Mutating a minibinder against an archaeal KaiC-like protein

The target was a KaiC-like domain-containing protein from a Thermoprotei archaeon, possibly a single domain of it: MLPANNLSLVASVIVASSQEKPTCVVIDDLTFLSVVNSVREVYIFLAQVMELAKQATIIALINWKAMSDRDYSLIAQLFSKIATVEKGKLVYLK

The starting design was a 76-residue minibinder: SEAVLTVKKSESGLPLGYIHFGPPEESEEENELVEKAAEIALKEAEEEGIDLKSKKIIFLFDRESFIKLAKEAIAN

In silico complex, binder last:
Amino acid sequence: MLPANNLSLVASVIVASSQEKPTCVVIDDLTFLSVVNSVREVYIFLAQVMELAKQATIIALINWKAMSDRDYSLIAQLFSKIATVEKGKLVYLK
Amino acid sequence: SEAVLTVKKSESGLPLGYIHFGPPEESEEENELVEKAAEIALKEAEEEGIDLKSKKIIFLFDRESFIKLAKEAIAN
């Protein structure tokens, strides 16, 4: 059981789950985590996971309509790929 | 609220972990759609030549669009 307000514990579990073999982890979603914690704490959490979970592919979900452009941009800069879906296909925005 | 990390083997063979943090009113139906969408996204990435097993790839998706991906796949 992982509380939404203990991002250090969440990070540890994600890292542990990908320690022995490549794993994809879906985080659903960052907007909720930002409300419960803060955008700054979510940024630090993501940076830690990305640094420590060397064998993890991360799919993170966000509701950009519920976030300011500034907060969205801060989070988005950590990701190597940003995608949306158009007509049943992935469309990469960067 | 409390979440659980669930891990299952995906159709691509890569273990797929899922963690839902959201209001309790978000339905298990939507969570299943997100998992389905993740399977589709991983398959499409592999079809485009992305090596998910040897490279760390980090994706950001709009949640609404992600769920729509799964809904459209089921409708076909």

In the modelled site, two binder strands paired with target strands. Binder strand 2 ran along target C24 to D28, while strand 3 lay between target I58 to I62 and K81 to A83. The binder's helices covered nearby nonpolar residues, including target I59, L61 and L90. All structures and binding outcomes here were computational estimates, and none was measured.

1. The first mutant combined P15I, Y18I, F21L and I58T, and was predicted to bind about as well as the start. In strand 2, binder I18 lacked tyrosine's hydrogen bond to target D28, and L21 lost target V10 and F32. Binder T58 added hydrogen bonds to target S80, perhaps compensating. The start remained the working design.

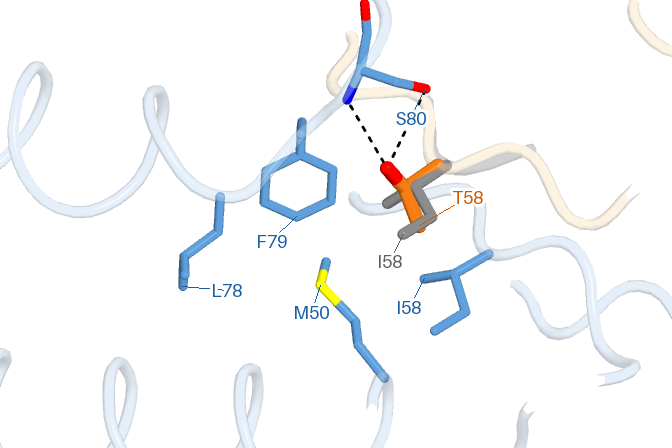
Binder I58T is shown with the old side chain in gray, the new in orange, and target residues including M50, F79 and S80 in blue. Each close-up shows one of several predicted models, with close polar atoms joined by dashes; a bond that most other predictions lack is treated as absent in the text.

2. G17L with K55G was predicted to boost binding greatly. Binder position 17 kept its backbone hydrogen bonds to target C24 and V26, and leucine added packing against target V25, plausibly reinforcing the strand pairing. Binder loop position 55 only grazed the target before and after. Neither mutation was tested alone, and both entered the working design.

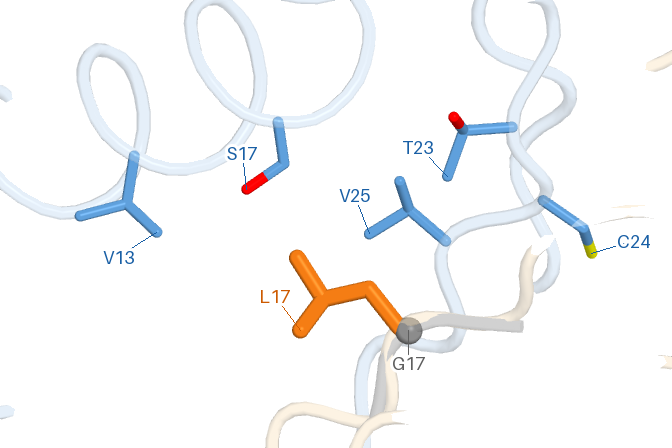
Binder G17L is shown with target V13, S17, C24 and V25.

3. With L14K and R63H, predicted binding was far worse. Binder L14 had rested against target P22 and C24, whereas lysine found no steady partner. In helix 2, histidine replaced arginine's salt bridges to target D28 and D29 with a hydrogen bond to D28. Shorter and mostly uncharged, it probably suited that acidic pair less well, though either mutation could have been responsible.

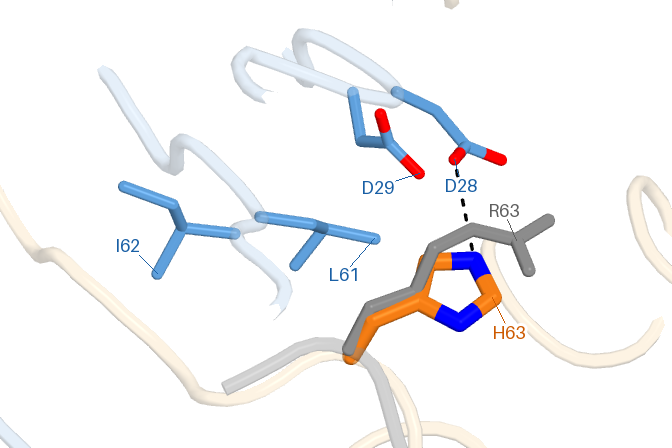
Binder R63H appears beside target D28, D29, L61 and I62.

4. A45L and E64Q left predicted binding about level. The larger side chain at binder position 45, in helix 1, reached target L90 and Y92, but binder F59 lost its contact with that tyrosine, possibly an even trade. Binder E64 had had little contact to give up.

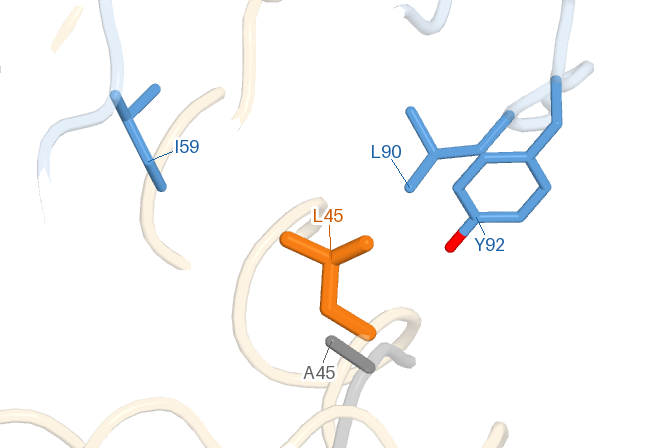
Binder A45L is shown with target I59, L90 and Y92.

5. The mutant carrying F21W and G22M was predicted to bind much like the working design. Binder W21 retained packing against target A4, V10, F32 and L33 and hydrogen-bonded to the backbone of target L2, without evident benefit. Binder M22, in the following loop, made no lasting contact.

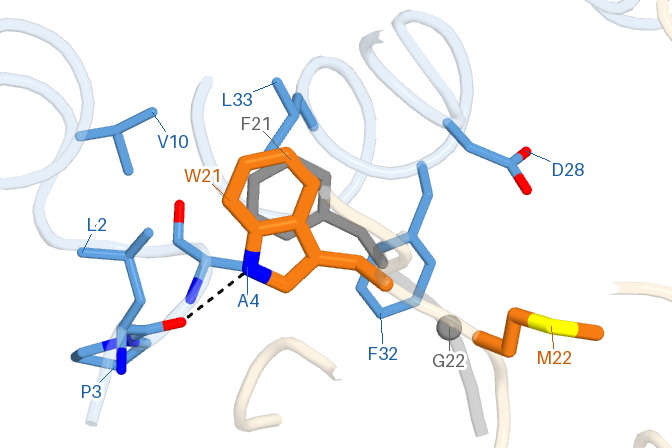
Binder F21W and G22M appear with target L2, A4, V10, F32 and L33.

6. H20Y plus L60K was predicted to diminish binding sharply. Binder L60, in strand 3, had occupied a pocket of target A60, I62, Y72, A76, F79 and I82. Lysine lost much of that pocket, probably because a charge is costly to bury among nonpolar groups. Binder Y20 also lacked histidine's hydrogen bond to target D28, so the blame could have been shared.

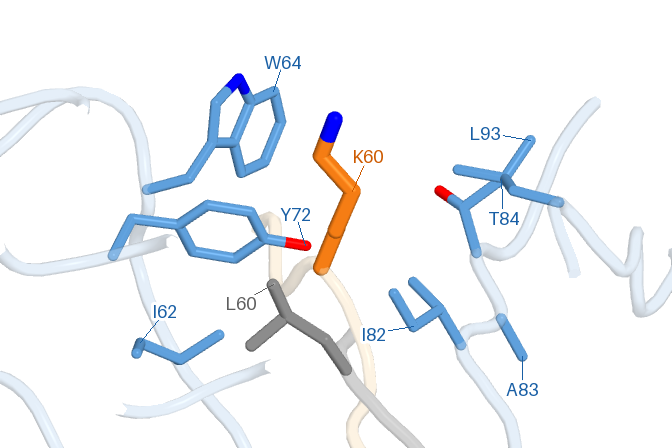
Binder L60K is shown near target W64, Y72 and I82, with the old binder laid onto the new pose.

7. F21M and I50Q made no clear difference to predicted binding. Binder M21 let go of target F32 but held target A4, V10 and L33, suggesting that this patch accepted a flexible nonpolar chain in place of a ring. At binder loop position 50, packing against target K81 faded to a light touch.

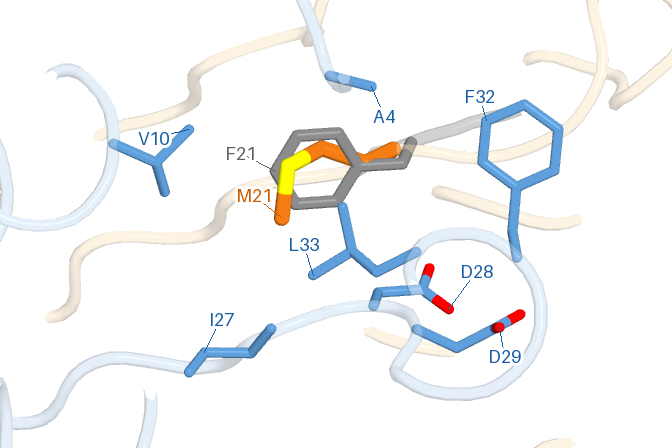
Binder F21M appears with target A4, V10, F32 and L33.

8. Pairing L60I with E72L was predicted to leave binding essentially unchanged. Isoleucine, which branches closer to the backbone, kept target I62, F79 and I82 but lost target A60, Y72 and A76. Binder position 72 merely brushed target G88 with either side chain.

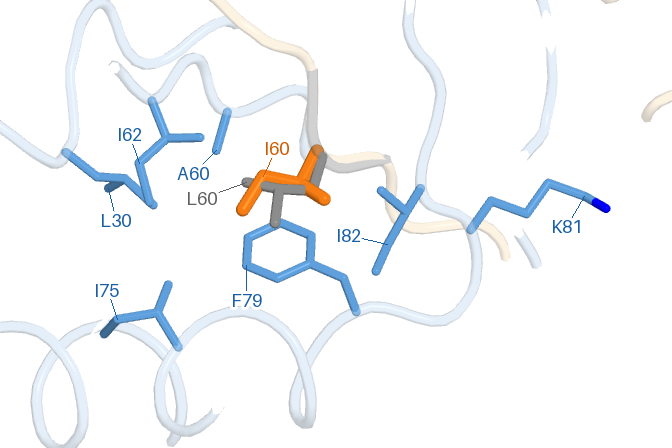
Binder L60I is shown with target A60, I62, F79 and I82.

9. L17A together with L60I was predicted to bind worse. Binder A17 preserved the strand's hydrogen bonds but no longer reached target V25, while binder I60 behaved as in the previous mutant. Since L60I had been tolerated there, shortening position 17 was the likelier cause.

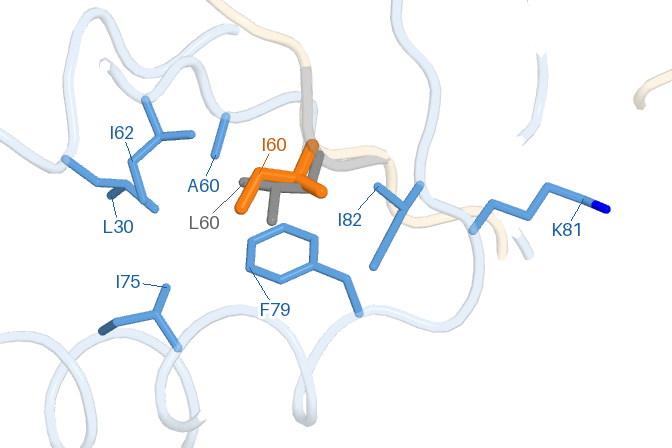
Binder L60I appears among target L30, I62, I75, F79 and I82.

10. T6V, E44M, A45L and G55F were together predicted to diminish binding greatly. Binder V6 stayed clear of the interface, M44 kept target L90, and L45 reached target L90 and Y92. Binder F55 gained packing against target K81 and a backbone bond to target I58, while binder I58 lost one to target S80. Replacing glycine may have strained the loop, but the contacts did not clearly explain so large a drop.

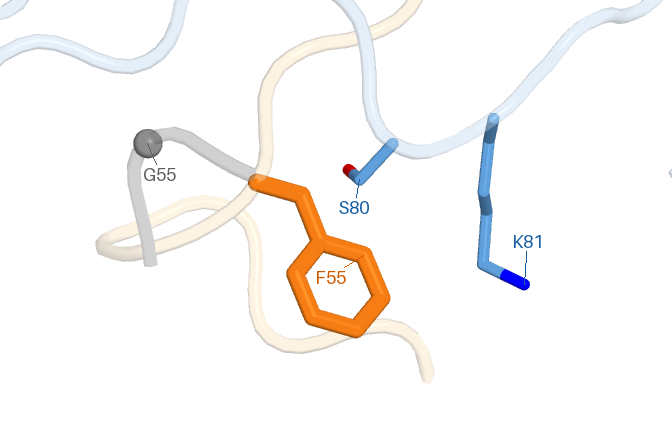
Binder G55F is shown near target S80 and K81, with the old binder laid onto the new pose.

11. The P15L and R63D mutant was predicted to bind far worse. Binder L15 exchanged packing against target K21 for a backbone bond to target P22. Binder D63 lost all of arginine's steady contacts, including the salt bridges to target D28 and D29. Repulsion between acids was a plausible cause, and as with R63H, the positive charge was gone.

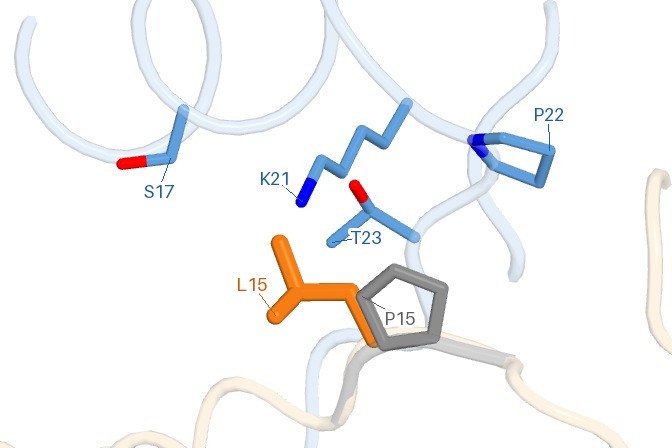
Binder P15L appears beside target S17, K21, P22 and T23.

12. G55K and E72R diminished predicted binding. The restored binder K55 only skimmed target T57, and binder R72 gained contact with target K87 and G88. Glycine may have suited the loop better, or arginine may have been unfavorable beside a lysine; the contacts did not settle it.

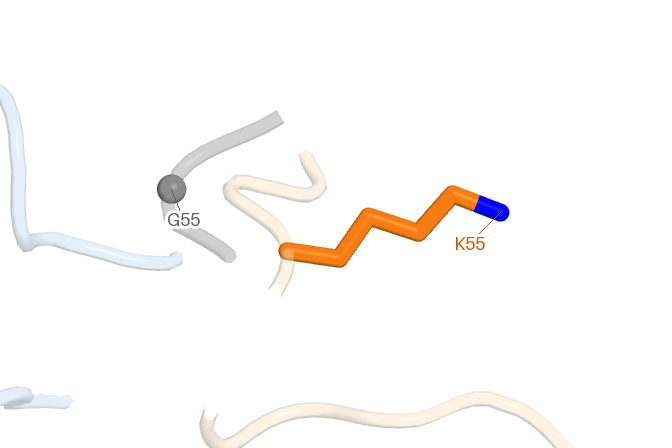
Binder G55K is shown with the old binder laid onto the new pose and no target residue close enough to draw.

13. Combining E2T, F21Y, F61Y and E64R gave far worse predicted binding. The mutant could not be placed reliably on the target, so its contacts were unknown. Binder F21 had faced a largely nonpolar patch, and F61 had lain against target I59, A83 and L90. Burying new hydroxyl groups there might have been costly, but no single mutation could be blamed.

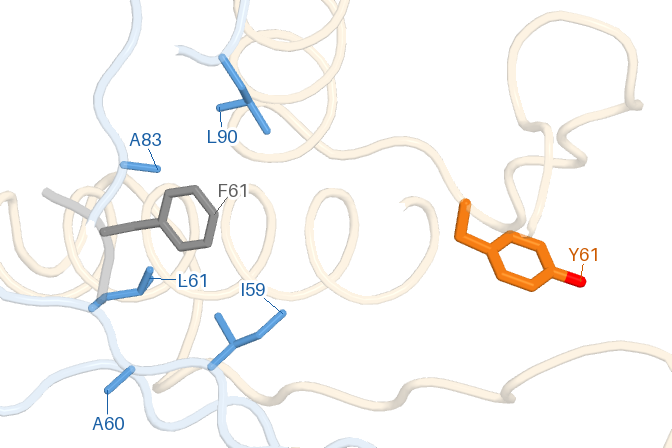
Binder F61Y appears near target I59, A83 and L90, with the mutant laid onto the earlier design's pose.

14. S1G, L14S, Y18E and I57K were predicted to diminish binding steeply. Binder G1 and E18 kept their respective contacts with target A4 and V26, although glutamate put a charge against valine. Binder S14 largely lost leucine's hold on target P22 and C24, and K57 lost packing against target T57. As in mutant 3, losing L14 may have contributed.

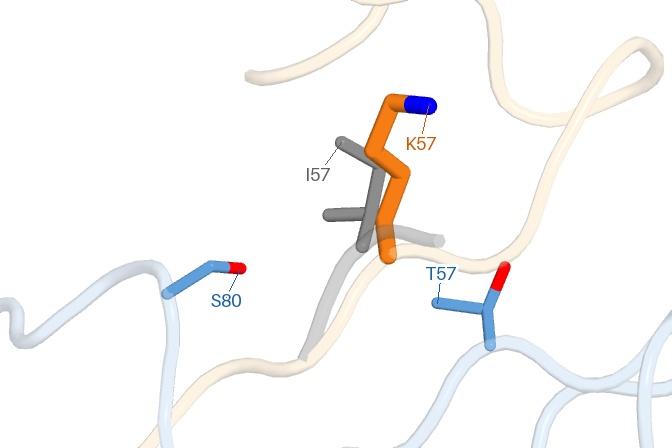
Binder I57K is shown with target T57 and S80.

15. With K53M and F66E, the binder was predicted to bind worse. Its M53 still touched target P22, but E66, in helix 2, gave up phenylalanine's packing against target L61. A carboxylate was probably a poor cover for that nonpolar side chain. Binder L14 also slipped off target P22.

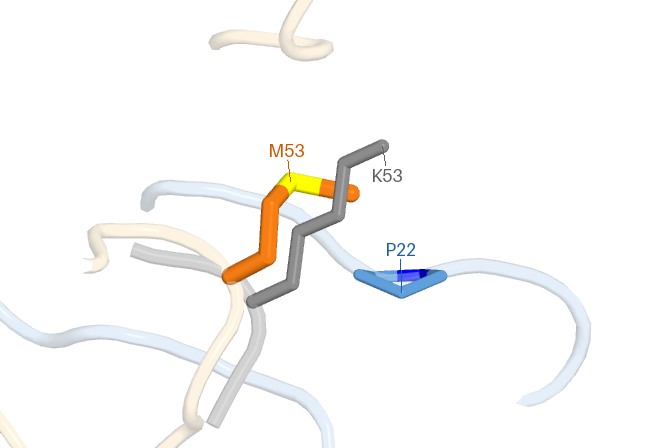
Binder K53M appears beside target P22.

16. L14R plus L69F was predicted to diminish binding. Binder R14 kept target P22 and hydrogen-bonded to target T57 but lost target C24, while binder F69 retained target V85 and G88. Every replacement for binder L14 had lost that cysteine contact, hinting that leucine fitted best, though each came with other mutations.

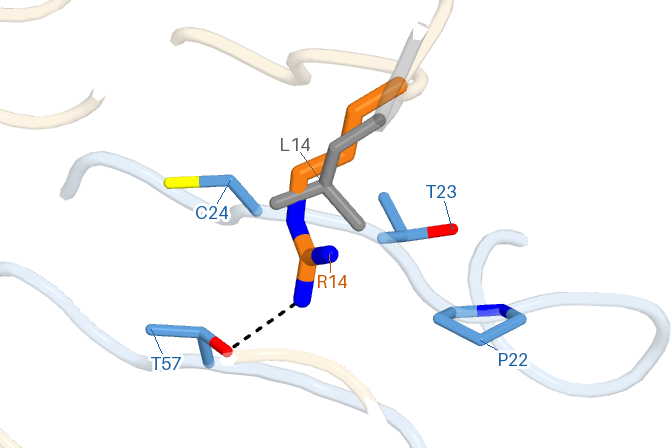
Binder L14R is shown with target P22, T23, C24 and T57.

17. Y18F, E44Q, A45L and I57S were predicted to boost binding. In helix 1, binder Q44 hydrogen-bonded to the backbone of target G88 and L90, and binder L45, A41 and E48 gained packing around target L90 and Y92. Binder F18 stayed on target V26, while S57 kept its strand pairing but lost target T57. A better-seated helix was a plausible explanation, although A45L had brought no gain in mutants 4 and 10. All four mutations were kept.

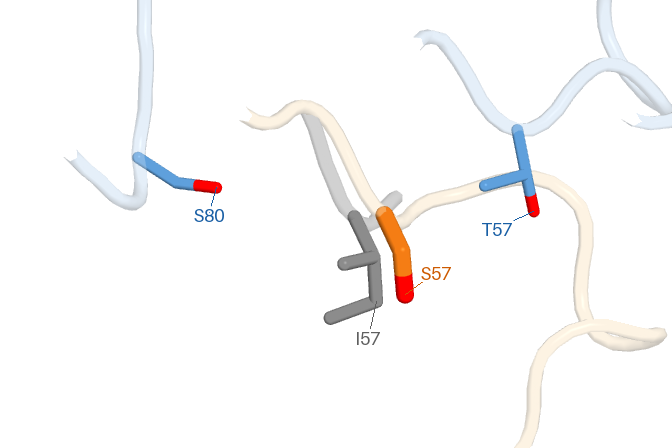
Binder I57S appears with target T57 and S80.

That mutant was the best overall, carrying G17L, Y18F, E44Q, A45L, K55G and I57S, and it was predicted to bind far better than the start, with a confidently modelled interface: SEAVLTVKKSESGLPLLFIHFGPPEESEEENELVEKAAEIALKQLEEEGIDLKSGKSIFLFDRESFIKLAKEAIAN

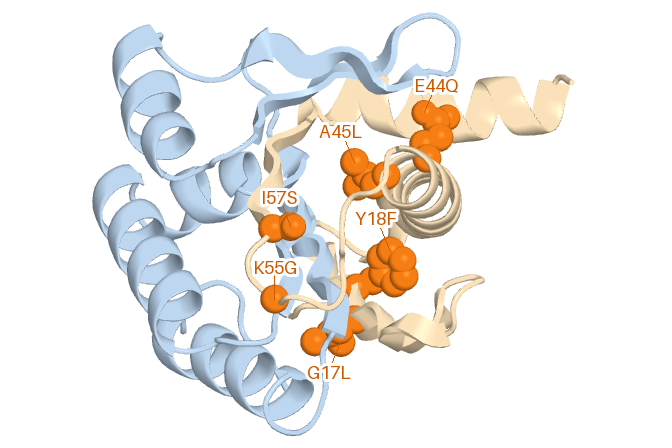
The final complex is shown with the target in pale blue, the binder in pale orange, and side chains that differ from the start as orange spheres.

For this target, the predictions favored two binder strands paired to the target's backbone and backed by nonpolar side chains: L14 against target P22 and C24, L17 against target V25, L60 in the pocket around target F79, and F61 against target I59 and A83. Binder position 21 tolerated several sizeable hydrophobic residues. In the helices, they favored R63 beside target D28 and D29, F66 over target L61 and, in combination with other mutations, Q44 and L45 near target L90. Glycine appeared to suit binder loop position 55.

The changes to avoid, inferred from mutants that each carried several, were polar residues at binder position 14, a small side chain at 17, charges at 60 or 66, and loss of the positive charge at 63.